A histidine on a loop, flanked by two leucines, marks the binding site on this HTH-type transcriptional regulator from Streptomyces. A 92-residue minibinder meets that loop and the helices beside it.

Target sequence: MRTGSGALTASERRIVEPAAAGRTNTEIAGLLHLARRTVETHLTSAYRKLGIRGRAELPAALERPRSPALT

Starting binder: SSALEKAFERFVDALRRRYGEEAERIAREKLAEKKAARKKKKGKELDDDDLEEVLLDAGLDVIDELAERIGADPEEAFEILIAFNIFVKERQ

Computed backbone of the complex, before any changes:
């Protein structure tokens, strides 16, 4: 089973990348013309798929072609 | 409502021109699914604010389905989606 950014849908990746670069949810919603809630739900789904707890871990999680398994 | 419908038809037309008739079917399928789910959750007819949110959410699902079912390049598809989202939010 592959973990890491390869498990994300295209929508999740599109939202996660600016989040990893430090954009706020409000900024991402503005960039993509989405509701902020939609950005929040996609980030939450991405955190679960990446095996991380939150935004602070996003840059490291995305830089690896294959995230270390948490098991 | 008429402006939102027009925005969606432009989105579908752009997808059909770039990716063919299967992309059109995917877009209409996802919109129908999202409208039905939102109407069921709300328990009554959708107003224009509901429909705006449905259209924006459906657009994301369409991108994911295009990438998964027909191999569309997500970056290309997102350019079309952003134009659609702008029209939806500036419908006035």
């Amino acid at each position: 089973m592959r973990t890491g950014s390869g498990a994300l849908t295209a929508s999740e990746r599109r939202i996660v990348e600016p989040a990893a670069a430090g954009r706020t949810n409000t900024e991402i919603a503005g960039l993509l013309h989405l509701a902020r809630r939609t950005v929040e739900t996609h980030l939450t789904s991405a955190y679960r798929k990446l095996g991380i707890r939150g935004r602070a871990e996003l840059p490291a999680a995305l830089e690896r072609p294959r995230s270390p398994a948490l098991t | 409502s008429s402006a939102l419908e027009k925005a969606f038809e432009r989105f579908v037309d752009a997808l059909r021109r770039r990716y063919g008739e299967e992309a059109e079917r995917i877009a209409r399928e996802k919109l129908a699914e999202k409208k039905a789910a939102r109407k069921k959750k709300k328990g009554k007819e959708l107003d224009d604010d509901d429909l705006e949110e449905v259209l924006l959410d459906a657009g994301l699902d369409v991108i994911d389905e295009l990438a998964e079912r027909i191999g569309a390049d997500p970056e290309e598809a997102f350019e079309i989606l952003i134009a659609f989202n702008i029209f939806v939010k500036e419908r006035q």

At the start, the binder's fourth helix rests against target His33 through Asn85, Ile86 and Lys89. On its third helix, Asp57 hydrogen-bonds to target Thr38, Leu60 lies against target Ser11 and Leu34, and Asp64 engages target Thr9, Ala10 and Ser11. All structures and effects here come from a prediction model, not measurements, and real binding may differ.

The first design, L60Y+P74V, is predicted to weaken binding greatly. It puts a large aromatic ring where binder Leu60 meets target Ser11 and Leu34, and replaces the proline touching target Ala10. The binder can no longer be placed reliably, and neither mutation can be blamed alone. The starting sequence remains the current lead.

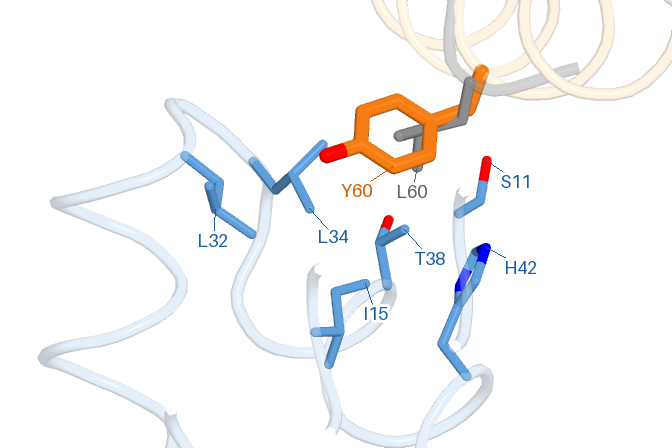
L60Y near target Ser11, Leu34 and His42, with the old side chain gray, the new one orange and target residues blue. In every panel, a dashed line is a polar contact in that particular model; the discussion ignores those that don't recur across predictions.

With K89F, predicted binding is reduced. The phenylalanine leans on target His33 as the lysine did. Elsewhere, binder Asn85 loses its hydrogen bond to the backbone of target Leu32, and gains such as a salt bridge from binder Glu75 to target Arg14 apparently do not compensate.

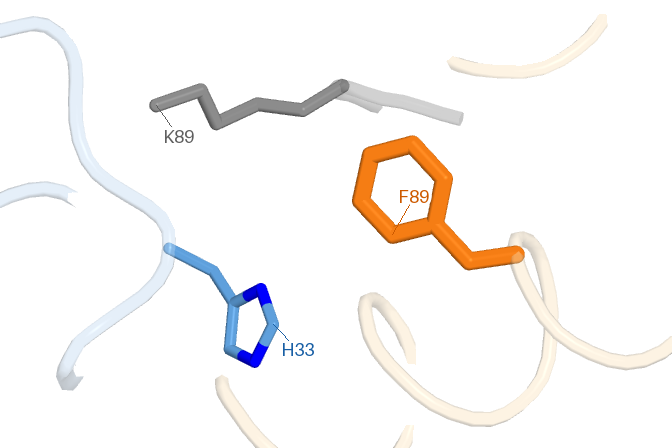
K89F beside target His33, with the old binder overlaid on the new pose.

The predicted effect of D57E+N85H is negative. The longer Glu57 still touches target Thr38 but no longer hydrogen-bonds to it, while binder His85 bonds to the target backbone at His33 instead of Leu32. Binder Ile82 also slips off target Leu32. Either mutation could be responsible, and neither is kept.

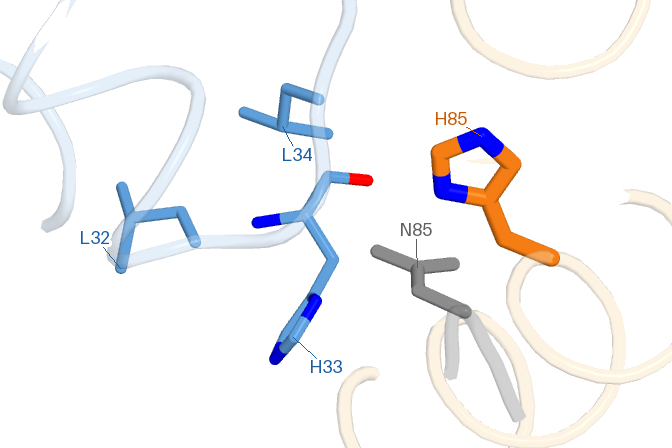
N85H with target Leu32, His33 and Leu34.

L60R is predicted to weaken binding sharply. The leucine's packing against target Ser11 and Leu34 gives way to a complex with no dependable arrangement. A long, charged side chain probably suits this partly hydrophobic spot much less well than a compact, nonpolar one.

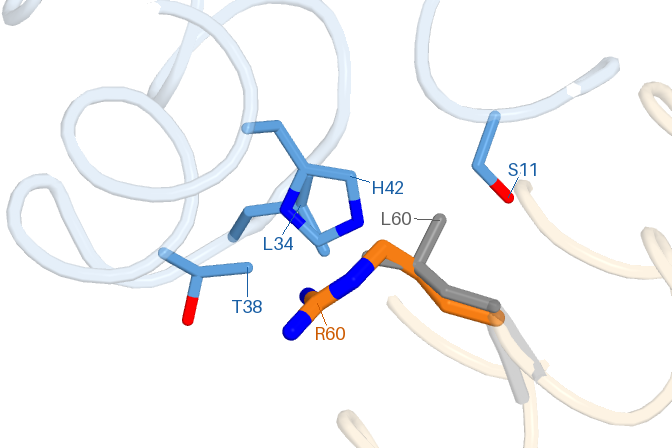
L60R overlaid on the earlier design's pose, near target Ser11, Leu34, Thr38 and His42.

L56H is predicted to strengthen binding. On the binder's third helix, Leu56 only grazed target His33, whereas histidine nestles against target Leu34, Ala35 and Thr38 and hydrogen-bonds to the Ala35 backbone. A ring that can both pack and bond seems well suited to this loop edge. Binder Glu53 and Leu60 also reach target Arg37 and His42, respectively, though the fourth helix gives up some contact with the loop. This becomes the current lead.

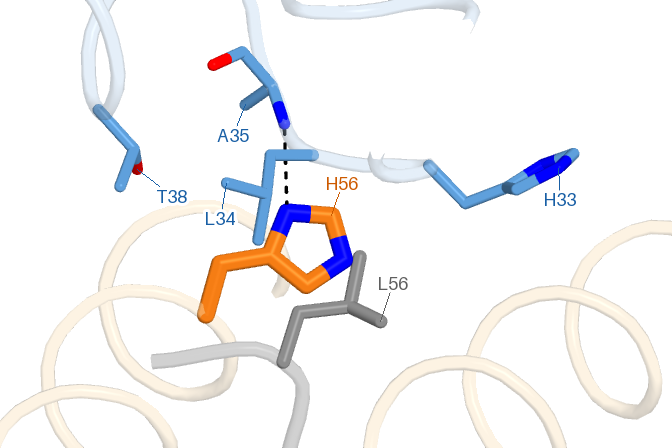
L56H alongside target His33, Leu34, Ala35 and Thr38.

For L60V+F78Y, predicted binding is greatly reduced. The shorter Val60 touches target Leu34, Thr38 and His42 but stops packing against Ser11, despite a backbone hydrogen bond to it. Binder Tyr78 keeps target Arg14 and bonds to the Leu32 backbone, yet leaves Ala10 and Ser11. Looser packing around target Ser11 may be the shared cost.

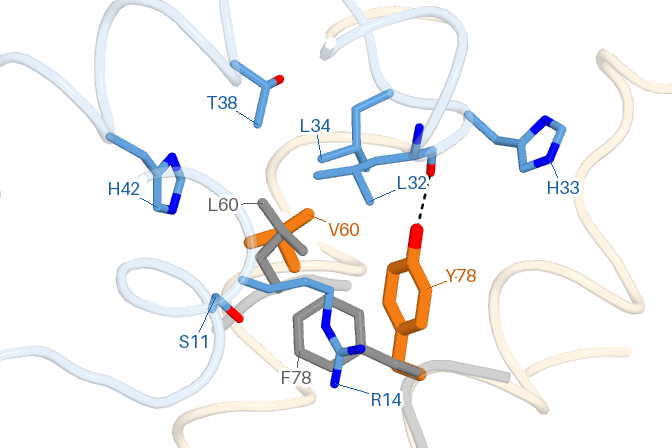
L60V+F78Y among target residues including Ser11, Arg14, Leu32 and Leu34.

K41F+L60F has a strongly negative predicted effect. Binder Lys41, on the second helix, had no lasting contact with the target, while Leu60 sat against target Ser11, Leu34 and His42. With both replaced, the binder's placement becomes uncertain. Position 60 is the likelier cause, given the earlier mutations there.

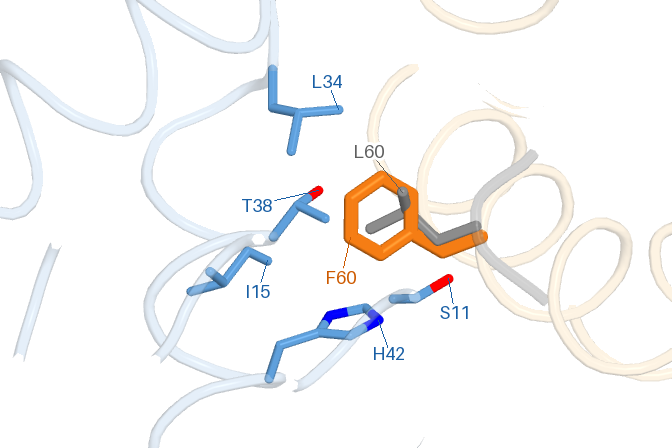
L60F near target Ser11, Ile15, Leu34, Thr38 and His42.

With K35L+I86R, predicted binding is improved. Binder position 35 makes no stable target contact before or after, and Arg86 rests on target His33 as isoleucine did. Arginine can stack against a histidine ring, but the contacts do not explain the gain or assign it to either mutation. Both join the current lead.

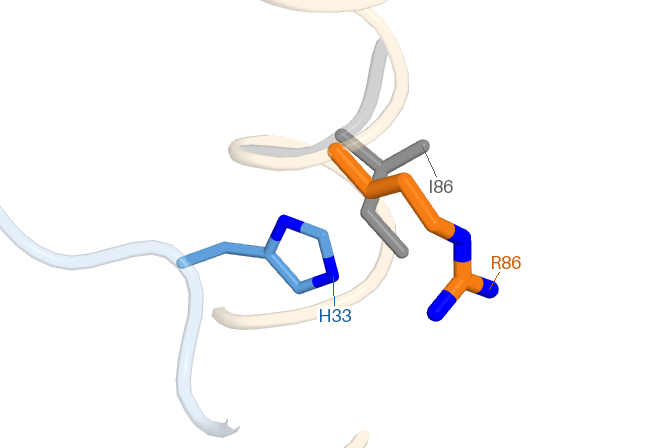
I86R next to target His33.

The predicted effect of K34R+I70P is positive. Neither binder position, 34 in the second helix or 70 in a loop, holds on to the target with its old or new residue. Binder Glu52 does gain contact with target Ala35. The benefit may be indirect, perhaps through proline stiffening the loop, and both mutations are carried forward.

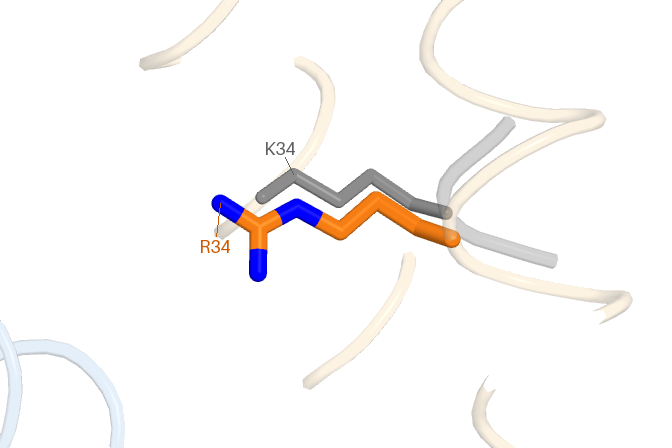
K34R on the binder, with no target residue close enough to draw.

E52Y+I82H is predicted to weaken binding substantially. Tyr52 keeps the glutamate's contact with target Ala35. Binder Ile82 lay against target Leu32 and His33, whereas histidine hydrogen-bonds to His33 and leaves Leu32. These modest shifts do not readily account for so large a loss.

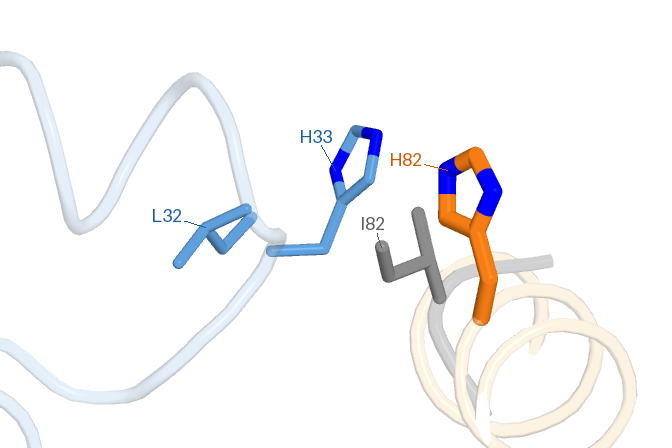
I82H beside target Leu32 and His33.

N85H on its own reduces predicted binding. Asparagine and histidine both touch target His33 and hydrogen-bond to its backbone, so the contacts offer no explanation. The smaller amide may simply fit more comfortably against the loop, and it stays.

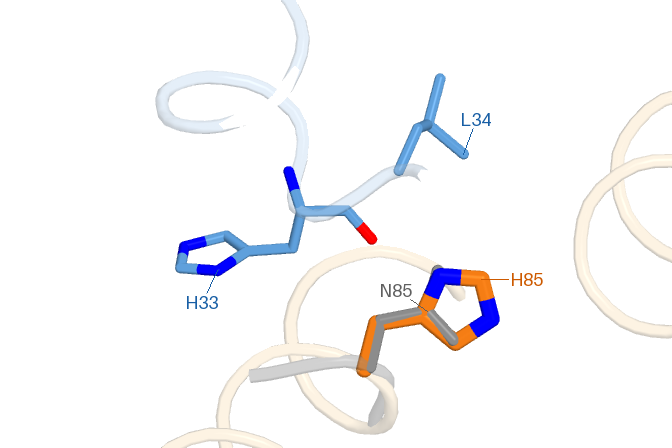
N85H next to target His33 and Leu34.

H56F+D57N has a negative predicted effect. Asn57 preserves the hydrogen bond to target Thr38. Phe56 lies along target His33, Leu34 and Ala35, but loses the histidine's contact with Thr38 and its bond to the Ala35 backbone. This suggests that the ring's polar nitrogens matter, although losing the charge of binder Asp57 may also contribute.

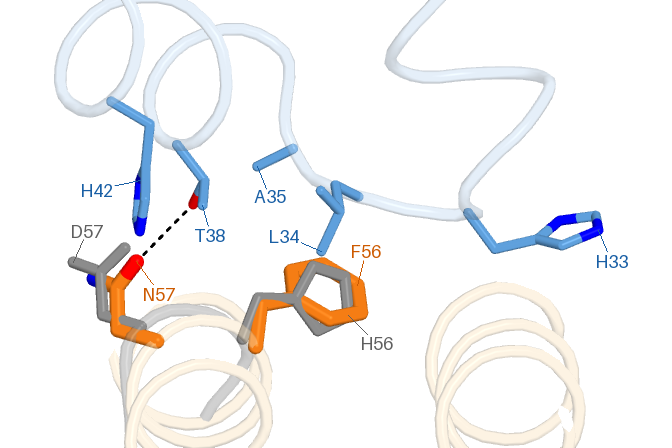
H56F+D57N with target His33, Leu34, Ala35, Thr38 and His42.

I82N leaves predicted binding essentially unchanged. Asparagine gives up the isoleucine's contact with target Leu32 and adds a hydrogen bond to His33, apparently an even trade. Binder His82 made the same trade, so the loss with E52Y+I82H more plausibly reflects the tyrosine or the histidine's bulk. The current lead keeps Ile82.

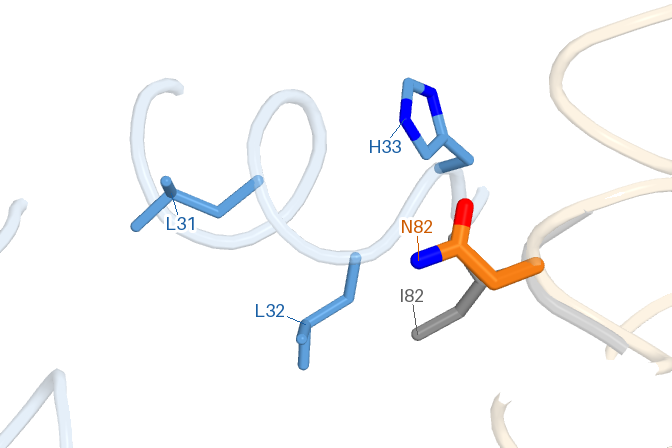
I82N near target Leu31, Leu32 and His33.

The predicted effect of K89R is neutral. Both side chains are long and positively charged, and both only brush target His33 from the edge of the interface. Binder Lys89 is retained.

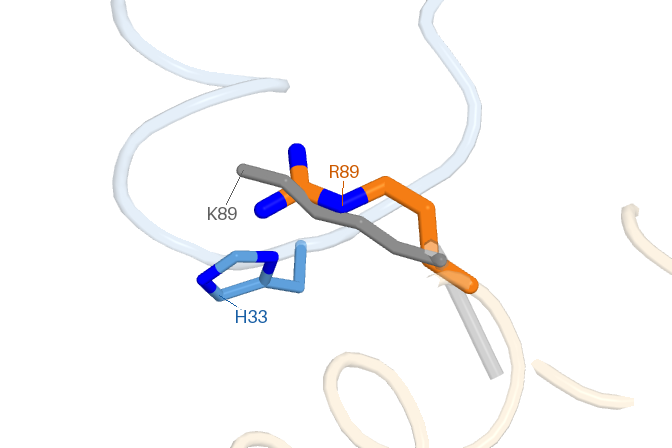
K89R and target His33.

R34K+H56L, which restores two starting residues, greatly reduces predicted binding. Binder position 34 stays out of steady contact, but Leu56 loses the histidine's hold on target Leu34, Ala35 and Thr38 and merely skims His33. Binder Glu52, Glu53 and Leu60 also part from target Ala35, Arg37 and His42, respectively. The contacts point to position 56 as the main cause.

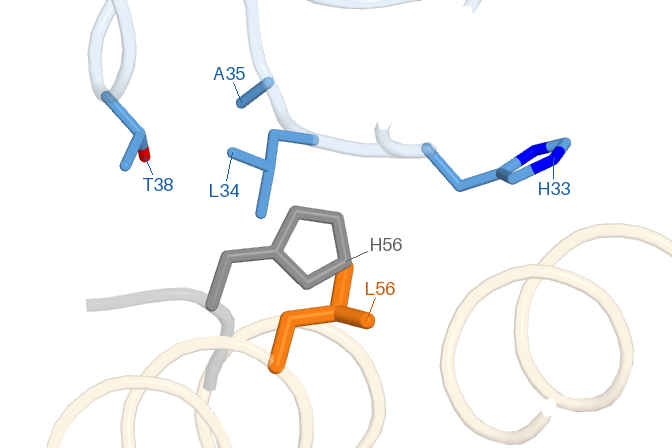
H56L beside target His33, Leu34, Ala35 and Thr38.

With I82Q+K89T, predicted binding is about the same. Gln82 stays against target Leu32, leaves His33, and hydrogen-bonds to target Arg14 and the Leu31 backbone. Binder Thr89, like lysine, hardly reaches target His33. The new bonds may only repay the cost of taking an amide out of water, and the current lead stands.

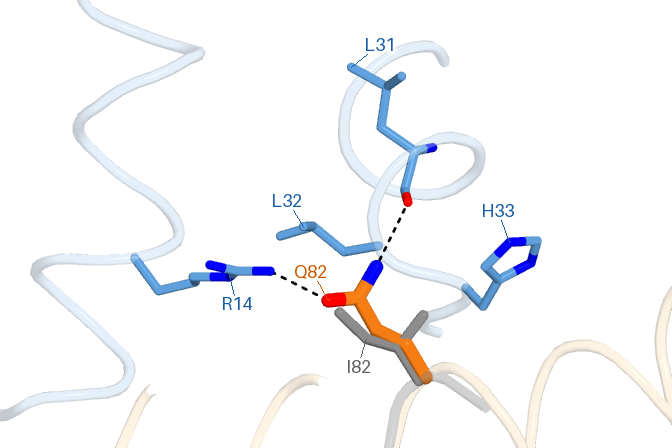
I82Q with target Arg14, Leu31, Leu32 and His33.

D64F is predicted to weaken binding severely. Binder Asp64 hydrogen-bonds to the side chains of target Thr9 and Ser11 and to the backbone of Ala10 and Ser11. Those residues lie where a helix begins, and a carboxylate is a natural cap for the backbone NH groups exposed at such a spot. Phenylalanine cannot make these bonds, which probably explains why no convincing complex emerges.

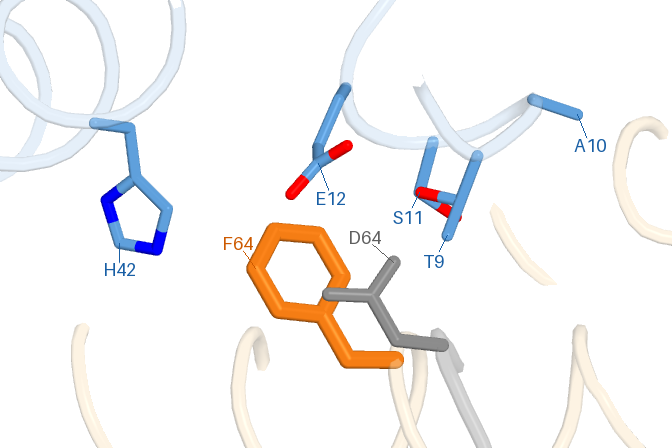
D64F near target Thr9, Ala10, Ser11, Glu12 and His42.

For D64P, the predicted effect is strongly negative. Proline still touches target Thr9, but all of the aspartate's hydrogen bonds disappear. It may also distort the binder's third helix, though the missing cap would explain both mutations at this position.

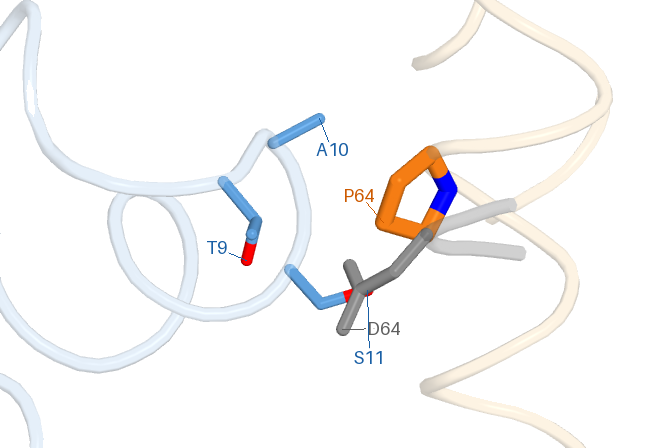
D64P with target Thr9, Ala10 and Ser11.

H56L+R86I is predicted to weaken binding greatly. Ile86 touches target His33 as arginine did, while Leu56 retains only target Leu34 and loses the bond to the Ala35 backbone. Binder Glu52, Glu53 and Leu60 shed the same contacts as in R34K+H56L, again suggesting that His56 helps seat the third helix.

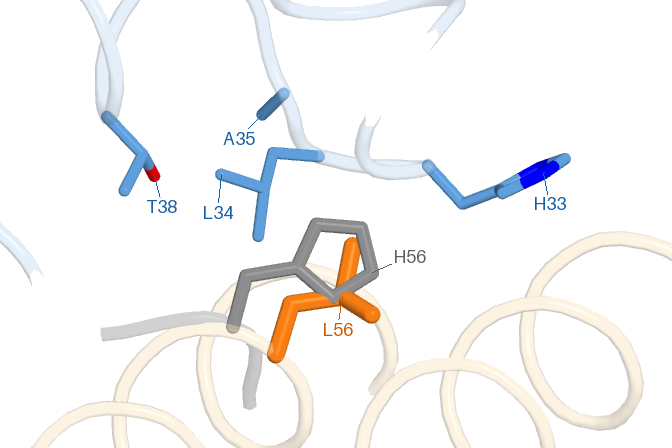
H56L among target His33, Leu34, Ala35 and Thr38.

The best design overall is K34R+K35L+L56H+I70P+I86R, with a confidently modelled interface and predicted binding much improved over the start.

Its sequence: SSALEKAFERFVDALRRRYGEEAERIAREKLAERLAARKKKKGKELDDDDLEEVLHDAGLDVIDELAERPGADPEEAFEILIAFNRFVKERQ

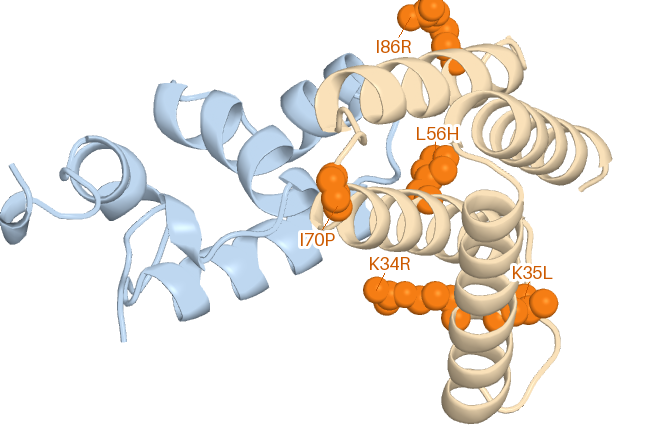
The whole final complex, with the target pale blue, the binder pale orange and side chains that differ from the start as orange spheres.

The predictions favor a binder anchored by its third helix. Position 64 calls for aspartate to cap the target helix at Ala10 and Ser11. Position 60 prefers leucine against target Ser11, Leu34 and His42. Position 56 does best with histidine, which both packs against the target loop and bonds to the backbone of Ala35. Beside it, binder Asp57 supplies a hydrogen bond to target Thr38, though its contribution is never isolated.

On the fourth helix, the favored arrangement has Phe78 against target Ala10, Ser11 and Arg14, with a small amide at binder position 85 and Arg86 meeting target His33. Binder position 82 accepts isoleucine or an amide, and 89 tolerates lysine, arginine or threonine. Binder Arg34, Leu35, Pro70 and Arg86 arrive in pairs, so their individual worth is unknown.

The predictions argue against removing the hydrogen bonds of binder Asp64 or His56, placing histidine at 85, or placing phenylalanine at 89. They also disfavor arginine at binder position 60 and, on the less direct evidence of paired mutations, an aromatic ring or the shorter valine there.